# Substitutions in a minibinder against a SPOR domain-containing protein

The target was a SPOR domain-containing protein from Nocardiaceae.

Target sequence: MTAPTRYQFLIDGEVSDRVKAAFPELSVAPTAGGYTSLYGPVADHSAMRSIMARLDSLGLTVAELRRLPD

Starting binder sequence: SKLRVYPWIGIQDGIVYIQILIEDKKGVKVINFAAPLKPPKKEKKKVIKTLKELIKLLKKLLPKLSKSQRELTEEHIKKLEEVLKEVEKSN

Predicted structure:
Amino acid sequence: MTAPTRYQFLIDGEVSDRVKAAFPELSVAPTAGGYTSLYGPVADHSAMRSIMARLDSLGLTVAELRRLPD
Amino acid sequence: SKLRVYPWIGIQDGIVYIQILIEDKKGVKVINFAAPLKPPKKEKKKVIKTLKELIKLLKKLLPKLSKSQRELTEEHIKKLEEVLKEVEKSN
Repeated sequence: MTAPTRYQFLIDGEVSDRVKAAFPELSVAPTAGGYTSLYGPVADHSAMRSIMARLDSLGLTVAELRRLPD
Repeated sequence: SKLRVYPWIGIQDGIVYIQILIEDKKGVKVINFAAPLKPPKKEKKKVIKTLKELIKLLKKLLPKLSKSQRELTEEHIKKLEEVLKEVEKSN
């Protein structure tokens, strides 16, 4: 069993605690310089679609999406 | 037992933004820093000092990293050194 690929979602602006709770599978870095990072393992394509759908539903702008090395 | 380091650098509208995620068995530490590339004279020494400290930190972590983590981190050290030079040249 291989470990899932890790990603970082760099979000414009601050995210509320309610928004953070919508992504329990991800860690949240504190906002700095107008950006907030959500990062962690993303198991597969379906999980990625779910994360992106939640981001869209919450009106969050993704400035950058990065694959993180293991 | 695996140490992971994820540096990120963005530059927008003359501001450098730096985030370093450091993850190990105990958890995640996050370092955030932002500064103008041309800081006011009163701030310039502090910005230079912080950039040098971040470069030192990343260099200290390099031997502990996997190959792919090291390659990412070395790339970002080079970017930080370029940012440092740009700040040093500013008025």

All structures were modeled, and the effects on binding were estimated from them without experimental testing.

## 1. p.Trp8Tyr + p.Ser68Val

These substitutions gave a poorer predicted binder than the starting design. In the binder's first strand, Trp8 had rested against target Leu10, Tyr35 and Arg66 and hydrogen-bonded to Glu64, while Ser68, in its second helix, only grazed the target. The variant could not be placed reliably, leaving the cause unresolved.

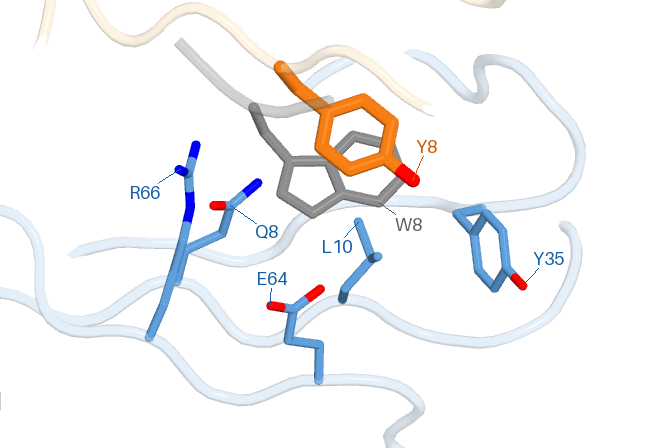
The p.Trp8Tyr substitution near target Leu10, Tyr35, Glu64 and Arg66, with the old side chain gray, the new one orange and target residues blue. The close-ups each come from a single predicted structure, whose polar contacts are dashed; only those that persist from model to model count as bonds in the text.

## 2. p.Asn32Ile

With p.Asn32Ile, the design was expected to be a weaker binder than the start. Binder Asn32, in the third strand, had touched target Ala32. Its polar amide may suit that loop better than a branched hydrocarbon, although the new complex was too uncertain to show why.

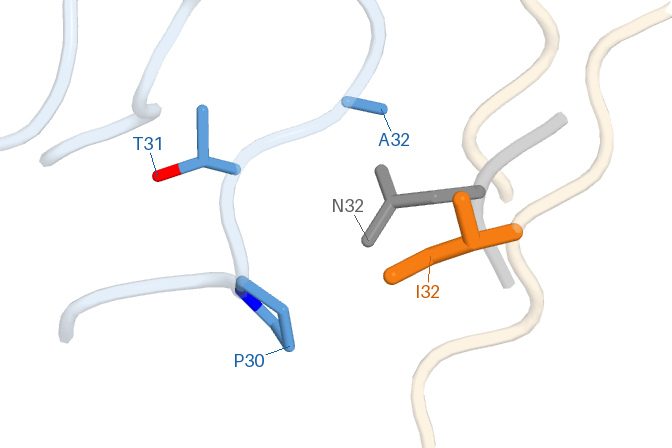
The p.Asn32Ile substitution beside target Pro30, Thr31 and Ala32.

## 3. p.Pro7Thr + p.Asn32Trp

This pair also made the starting design a poorer predicted binder. Binder Pro7 had formed a backbone hydrogen bond with target Arg66. Losing proline's rigidity or adding bulk beside target Ala32 could have mattered, but no dependable arrangement emerged.

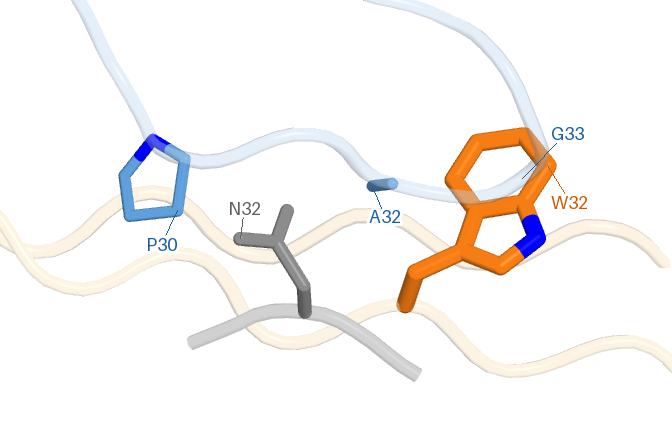
The p.Asn32Trp substitution beside target Pro30, Ala32 and Gly33.

## 4. p.Trp8Leu + p.Tyr17Ile

A weaker binder was expected from this round, so the start remained the best design so far. Binder Trp8 and second-strand Tyr17 had both leaned on target Tyr35. Removing two aromatic side chains may have thinned that packing, though the new contacts could not be assigned.

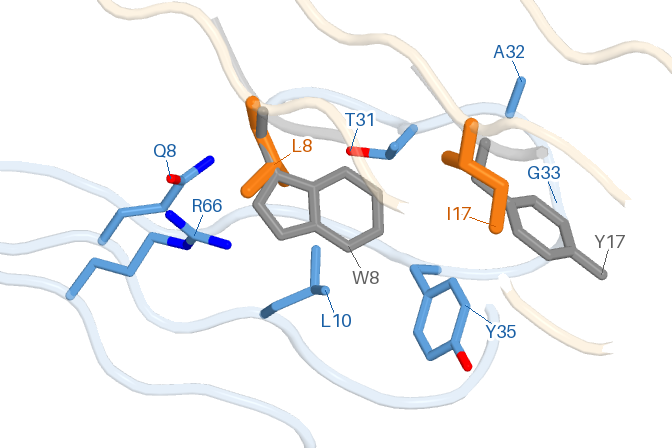
The p.Trp8Leu + p.Tyr17Ile pair near target Leu10, Gly33 and Tyr35.

## 5. p.Arg4Trp + p.Leu21Ile

The result was a far better predicted binder, and both substitutions were carried forward. First-strand Arg4 of the binder had held a positive charge near target Arg6. Tryptophan only brushed Arg6 and Asp70, suggesting relief of repulsion more than added packing. In the binder's second strand, Ile21 kept leucine's contact with target Tyr39, while binder Gln19 traded a hydrogen bond to target Gln8 for bonds to the Ala29 and Pro30 backbone. This round did not separate the two substitutions.

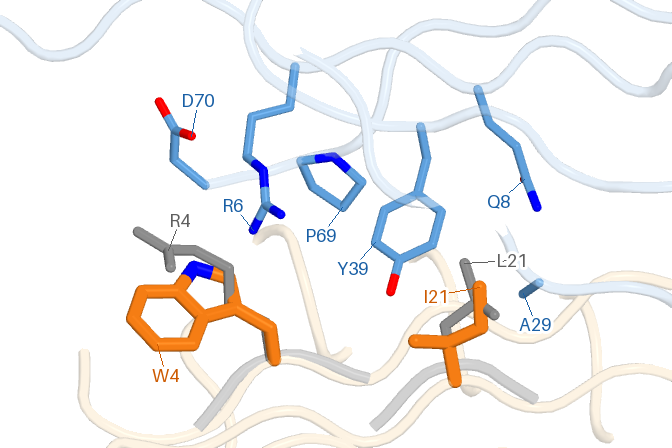
The p.Arg4Trp + p.Leu21Ile pair with target Arg6, Tyr39 and Asp70.

## 6. p.Leu72Glu

Compared with the round 5 design, this variant was expected to be a much weaker binder. Leu72, in the binder's second helix, had lain against target Pro69. Glutamate kept that contact and added a salt bridge to target Arg66, but binder His76 lost its hydrogen bond to that arginine. The new ion pair may not have repaid the cost of partly burying a charge.

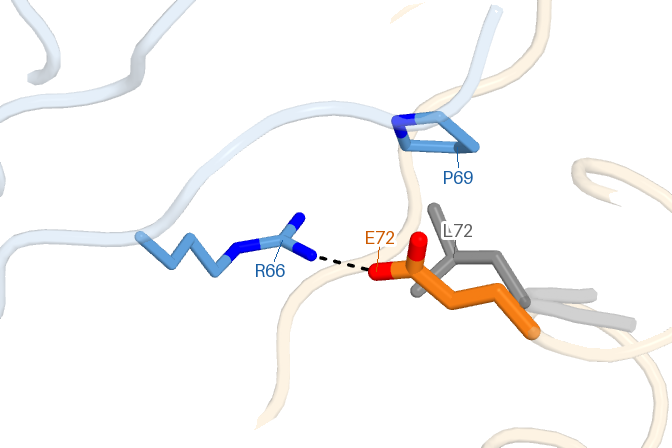
The p.Leu72Glu substitution with target Arg66 and Pro69.

## 7. p.Gln12Arg + p.Leu72Phe

Together these produced a far better predicted binder, which became the best design so far. In the binder's first strand, Arg12 retained glutamine's hydrogen bond to target Tyr35, packed against that residue and formed a salt bridge with Asp12. Binder Phe72 covered target Arg66 as well as Pro69. Charge pairing and broader packing could each have contributed.

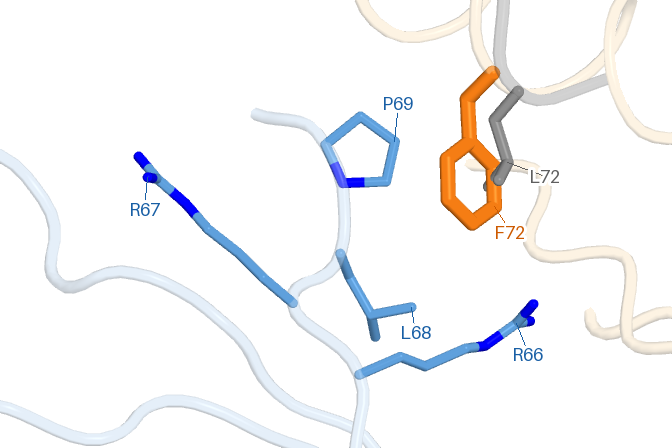
The p.Leu72Phe substitution near target Arg66 and Pro69.

## 8. p.Lys2Tyr + p.Phe72Tyr

This combination was a much poorer predicted binder than the round 7 design. Binder Lys2, in a loop, had hydrogen-bonded to the backbone of target Asp70, whereas tyrosine found no lasting contact. Binder Ser68 also lost its bond to that backbone. Binder Tyr72 stayed on target Pro69 but hydrogen-bonded to Arg66 instead of packing against it. Either substitution could have been costly.

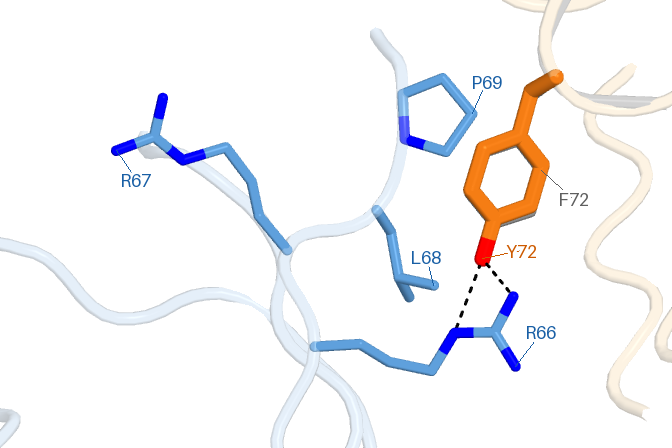
The p.Phe72Tyr substitution near target Arg66 and Pro69.

## 9. p.Lys2Ile + p.Phe72Asn

Here too, a much weaker binder was expected. Binder Ile2 lacked lysine's bond to target Asp70, although binder Ser66 gained one. The small, polar Asn72 touched target Pro69 but no longer covered Arg66, which also lost its bond to binder His76. Reduced contact with that arginine was one plausible cause.

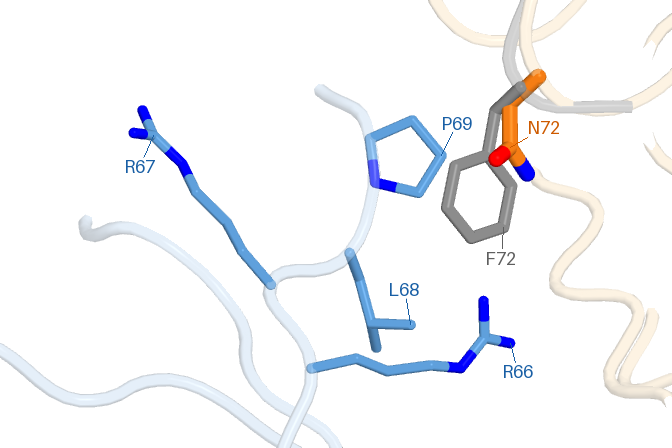
The p.Phe72Asn substitution near target Arg66 and Pro69.

## 10. p.Ile21Met + p.Val28Ser

The pair yielded a far poorer predicted binder. Local contacts offered little explanation: binder Met21 still met target Tyr39, and third-strand Ser28 skimmed it as valine had. Farther away, binder Trp8 lost its contacts with target Thr31, Tyr35 and Glu64, suggesting an interface shift that gains elsewhere did not offset.

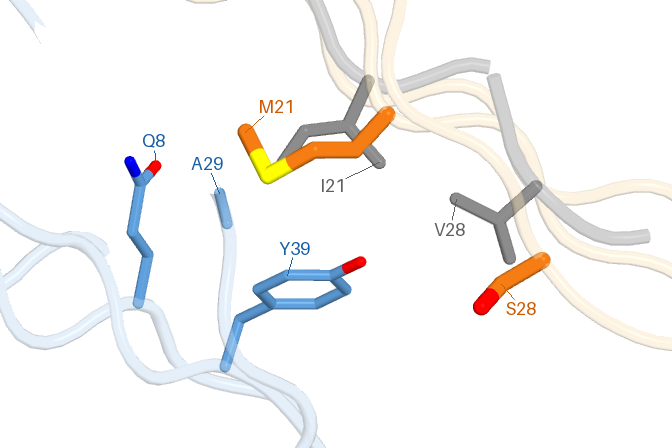
The p.Ile21Met + p.Val28Ser pair with target Gln8, Ala29 and Tyr39.

## 11. p.Phe72Tyr

On its own, this substitution was expected to make the round 7 design a much weaker binder. Packing on target Arg66 again gave way to a hydrogen bond, while contact with Pro69 persisted. An added hydroxyl was thus enough for a large predicted loss, implying, with the glutamate and asparagine variants, a preference for a nonpolar side chain here.

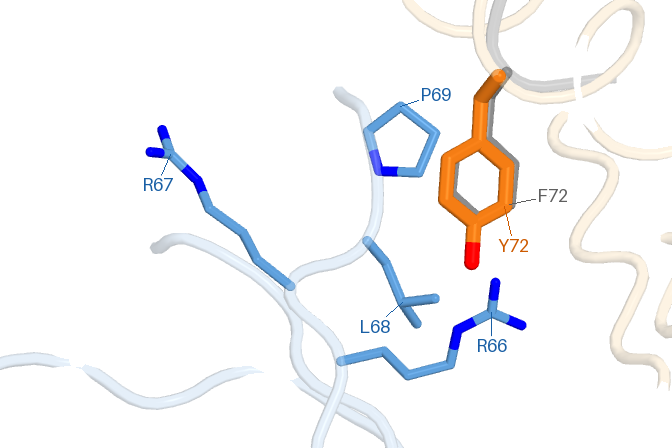
The p.Phe72Tyr substitution alongside target Arg66, Arg67, Leu68 and Pro69.

## 12. p.Arg12Tyr + p.Gln19Arg

A far poorer predicted binder resulted, with no trustworthy placement on the target. Tyrosine could not reproduce binder Arg12's salt bridge to target Asp12. Binder Gln19 had touched target Thr31 and hydrogen-bonded to Ser37 and the Ala29 and Pro30 backbone, a network that a longer, charged arginine might not fit.

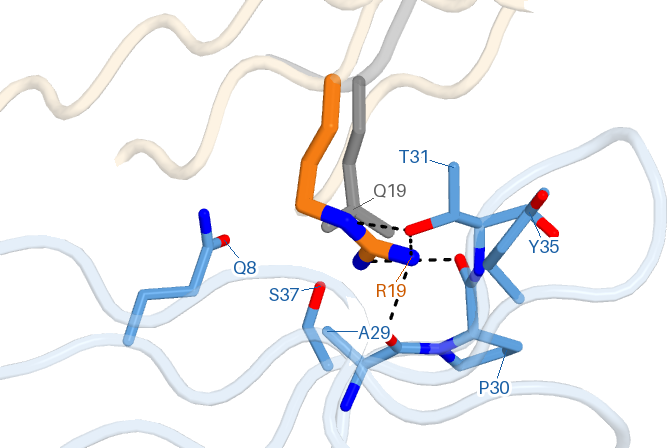
The p.Gln19Arg substitution among target Ala29, Pro30, Thr31 and Ser37.

## 13. p.Tyr17Ile

This variant was expected to be a stronger binder and replaced the round 7 design as the best design so far. Binder Ile17 preserved tyrosine's packing on target Gly33 and Tyr35, while contact with target Ala32 passed from binder Asn32 to Ala34. A compact, strand-favoring side chain may have let the target loop settle better. In hindsight, p.Trp8Leu looked the likelier liability in round 4, although the background differed.

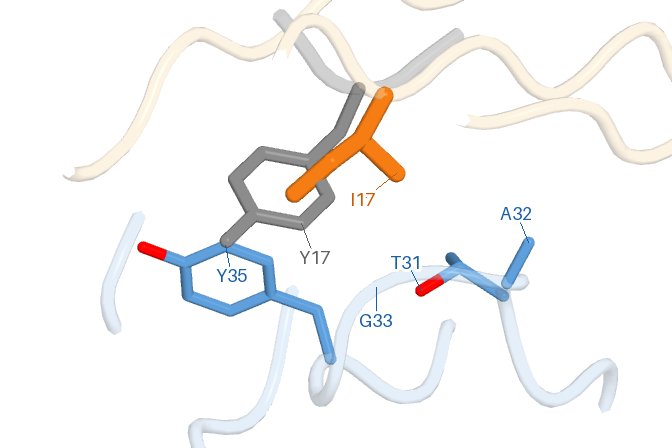
The p.Tyr17Ile substitution beside target Ala32, Gly33 and Tyr35.

## 14. p.Ile17His + p.Ala34Ile

Against the round 13 design, this was a much poorer predicted binder. Binder His17 held on to target Tyr35 but lost Gly33. In the binder's third strand, Ala34 had packed against target Ala32, whereas the larger isoleucine made only glancing contact with the loop. Added polarity, added bulk or both may have spoiled the fit.

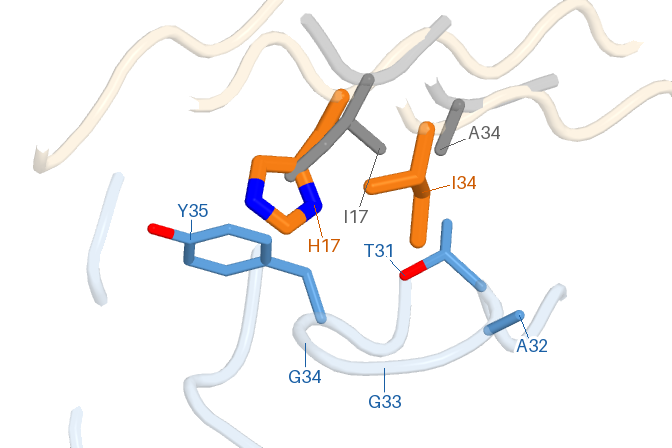
The p.Ile17His + p.Ala34Ile pair near target Ala32, Gly33 and Tyr35.

## 15. p.Ile21Leu

Restoring leucine gave a comparable predicted binder, and Ile21 was retained. Both isomers lay against target Tyr39. Their equivalence in this later background pointed to p.Arg4Trp as the main source of the gain in round 5.

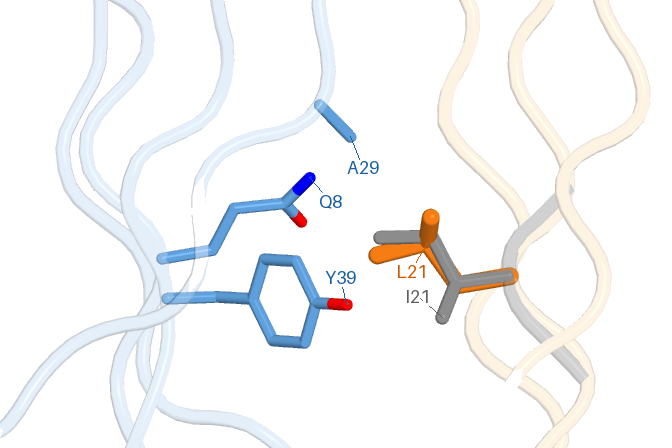
The p.Ile21Leu substitution with target Gln8, Ala29 and Tyr39.

## 16. p.Tyr6Trp + p.Pro7Trp

These first-strand substitutions were expected to give a much weaker binder. Binder Tyr6 had hydrogen-bonded to target Arg6 and touched Leu68 and Pro69; tryptophan instead met Gln8, Tyr39 and Leu68. Binder Trp7 kept the backbone bond to target Arg66, but binder Phe72 and His76 lost that arginine, and binder Arg12 switched from target Asp12 to Glu64. The bulky rings may have displaced the wider interface.

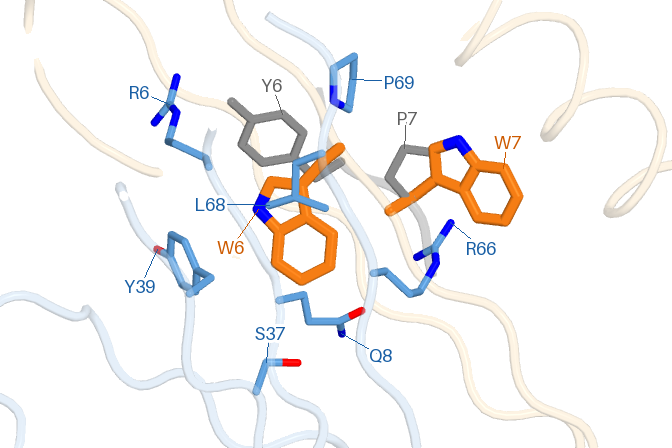
The p.Tyr6Trp + p.Pro7Trp pair with target Arg6, Gln8, Tyr39, Arg66 and Leu68.

## 17. p.Tyr6Ile + p.Arg12Tyr

This variant was expected to be about as strong a binder as the best design so far and was not adopted. Binder Ile6 gave up target Arg6 and Pro69 but packed against Tyr39 and Leu68. Binder Tyr12 stayed on target Tyr35, exchanging the Asp12 salt bridge for a hydrogen bond to Glu64. That bridge therefore appeared replaceable, casting more suspicion on p.Gln19Arg in round 12.

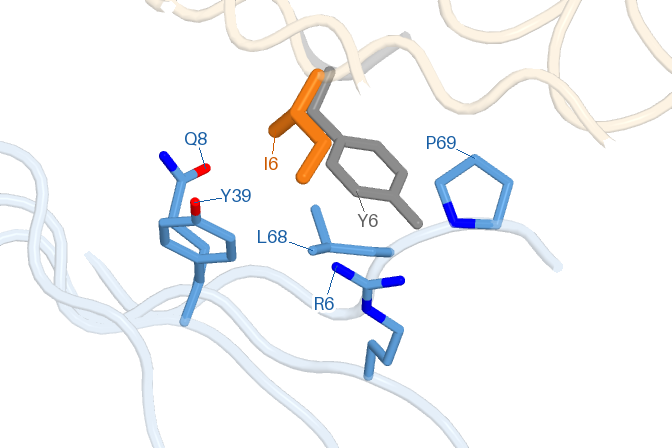
The p.Tyr6Ile substitution with target Arg6, Tyr39, Leu68 and Pro69.

## The final design and what the predictions favored

The best design overall came from round 13. It carried p.Arg4Trp + p.Gln12Arg + p.Tyr17Ile + p.Leu21Ile + p.Leu72Phe and was a far better predicted binder than the start, with a confidently modeled interface.

Final binder sequence: SKLWVYPWIGIRDGIVIIQIIIEDKKGVKVINFAAPLKPPKKEKKKVIKTLKELIKLLKKLLPKLSKSQREFTEEHIKKLEEVLKEVEKSN

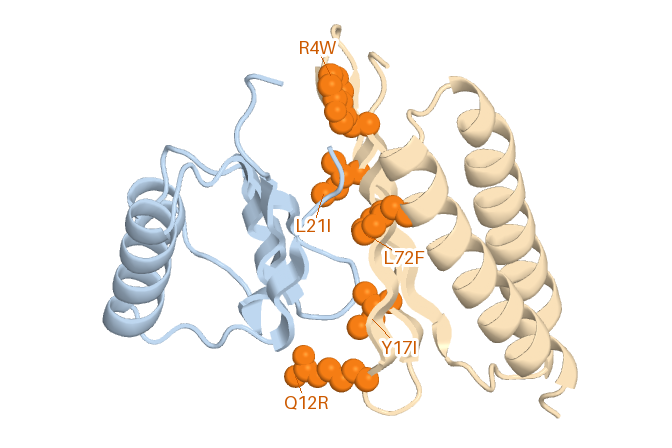
The final complex, with the target pale blue, the binder pale orange and side chains that differ from the start as orange spheres.

The predictions favored largely nonpolar packing from the binder: Trp8 against target Leu10, Tyr35 and Arg66; Phe72 against target Arg66 and Pro69; and isoleucine or leucine at position 21 against target Tyr39. Compact binder Ile17 and Ala34 suited the target loop around Ala32 and Gly33.

The favored polar contacts joined binder Gln19 and Asn32 to the target backbone around Pro30, binder Glu23 to target Arg6, and binder His76 and the Pro7 backbone to target Arg66. Binder position 12 accepted arginine against target Tyr35, or tyrosine when paired with binder Ile6.

The predictions argued against a positive charge near target Arg6, polar groups at binder position 72 and large hydrophobic residues at binder position 32. Replacing binder Trp8 or Gln19, or enlarging positions 6 and 7, also looked unfavorable, although that evidence came only from paired substitutions.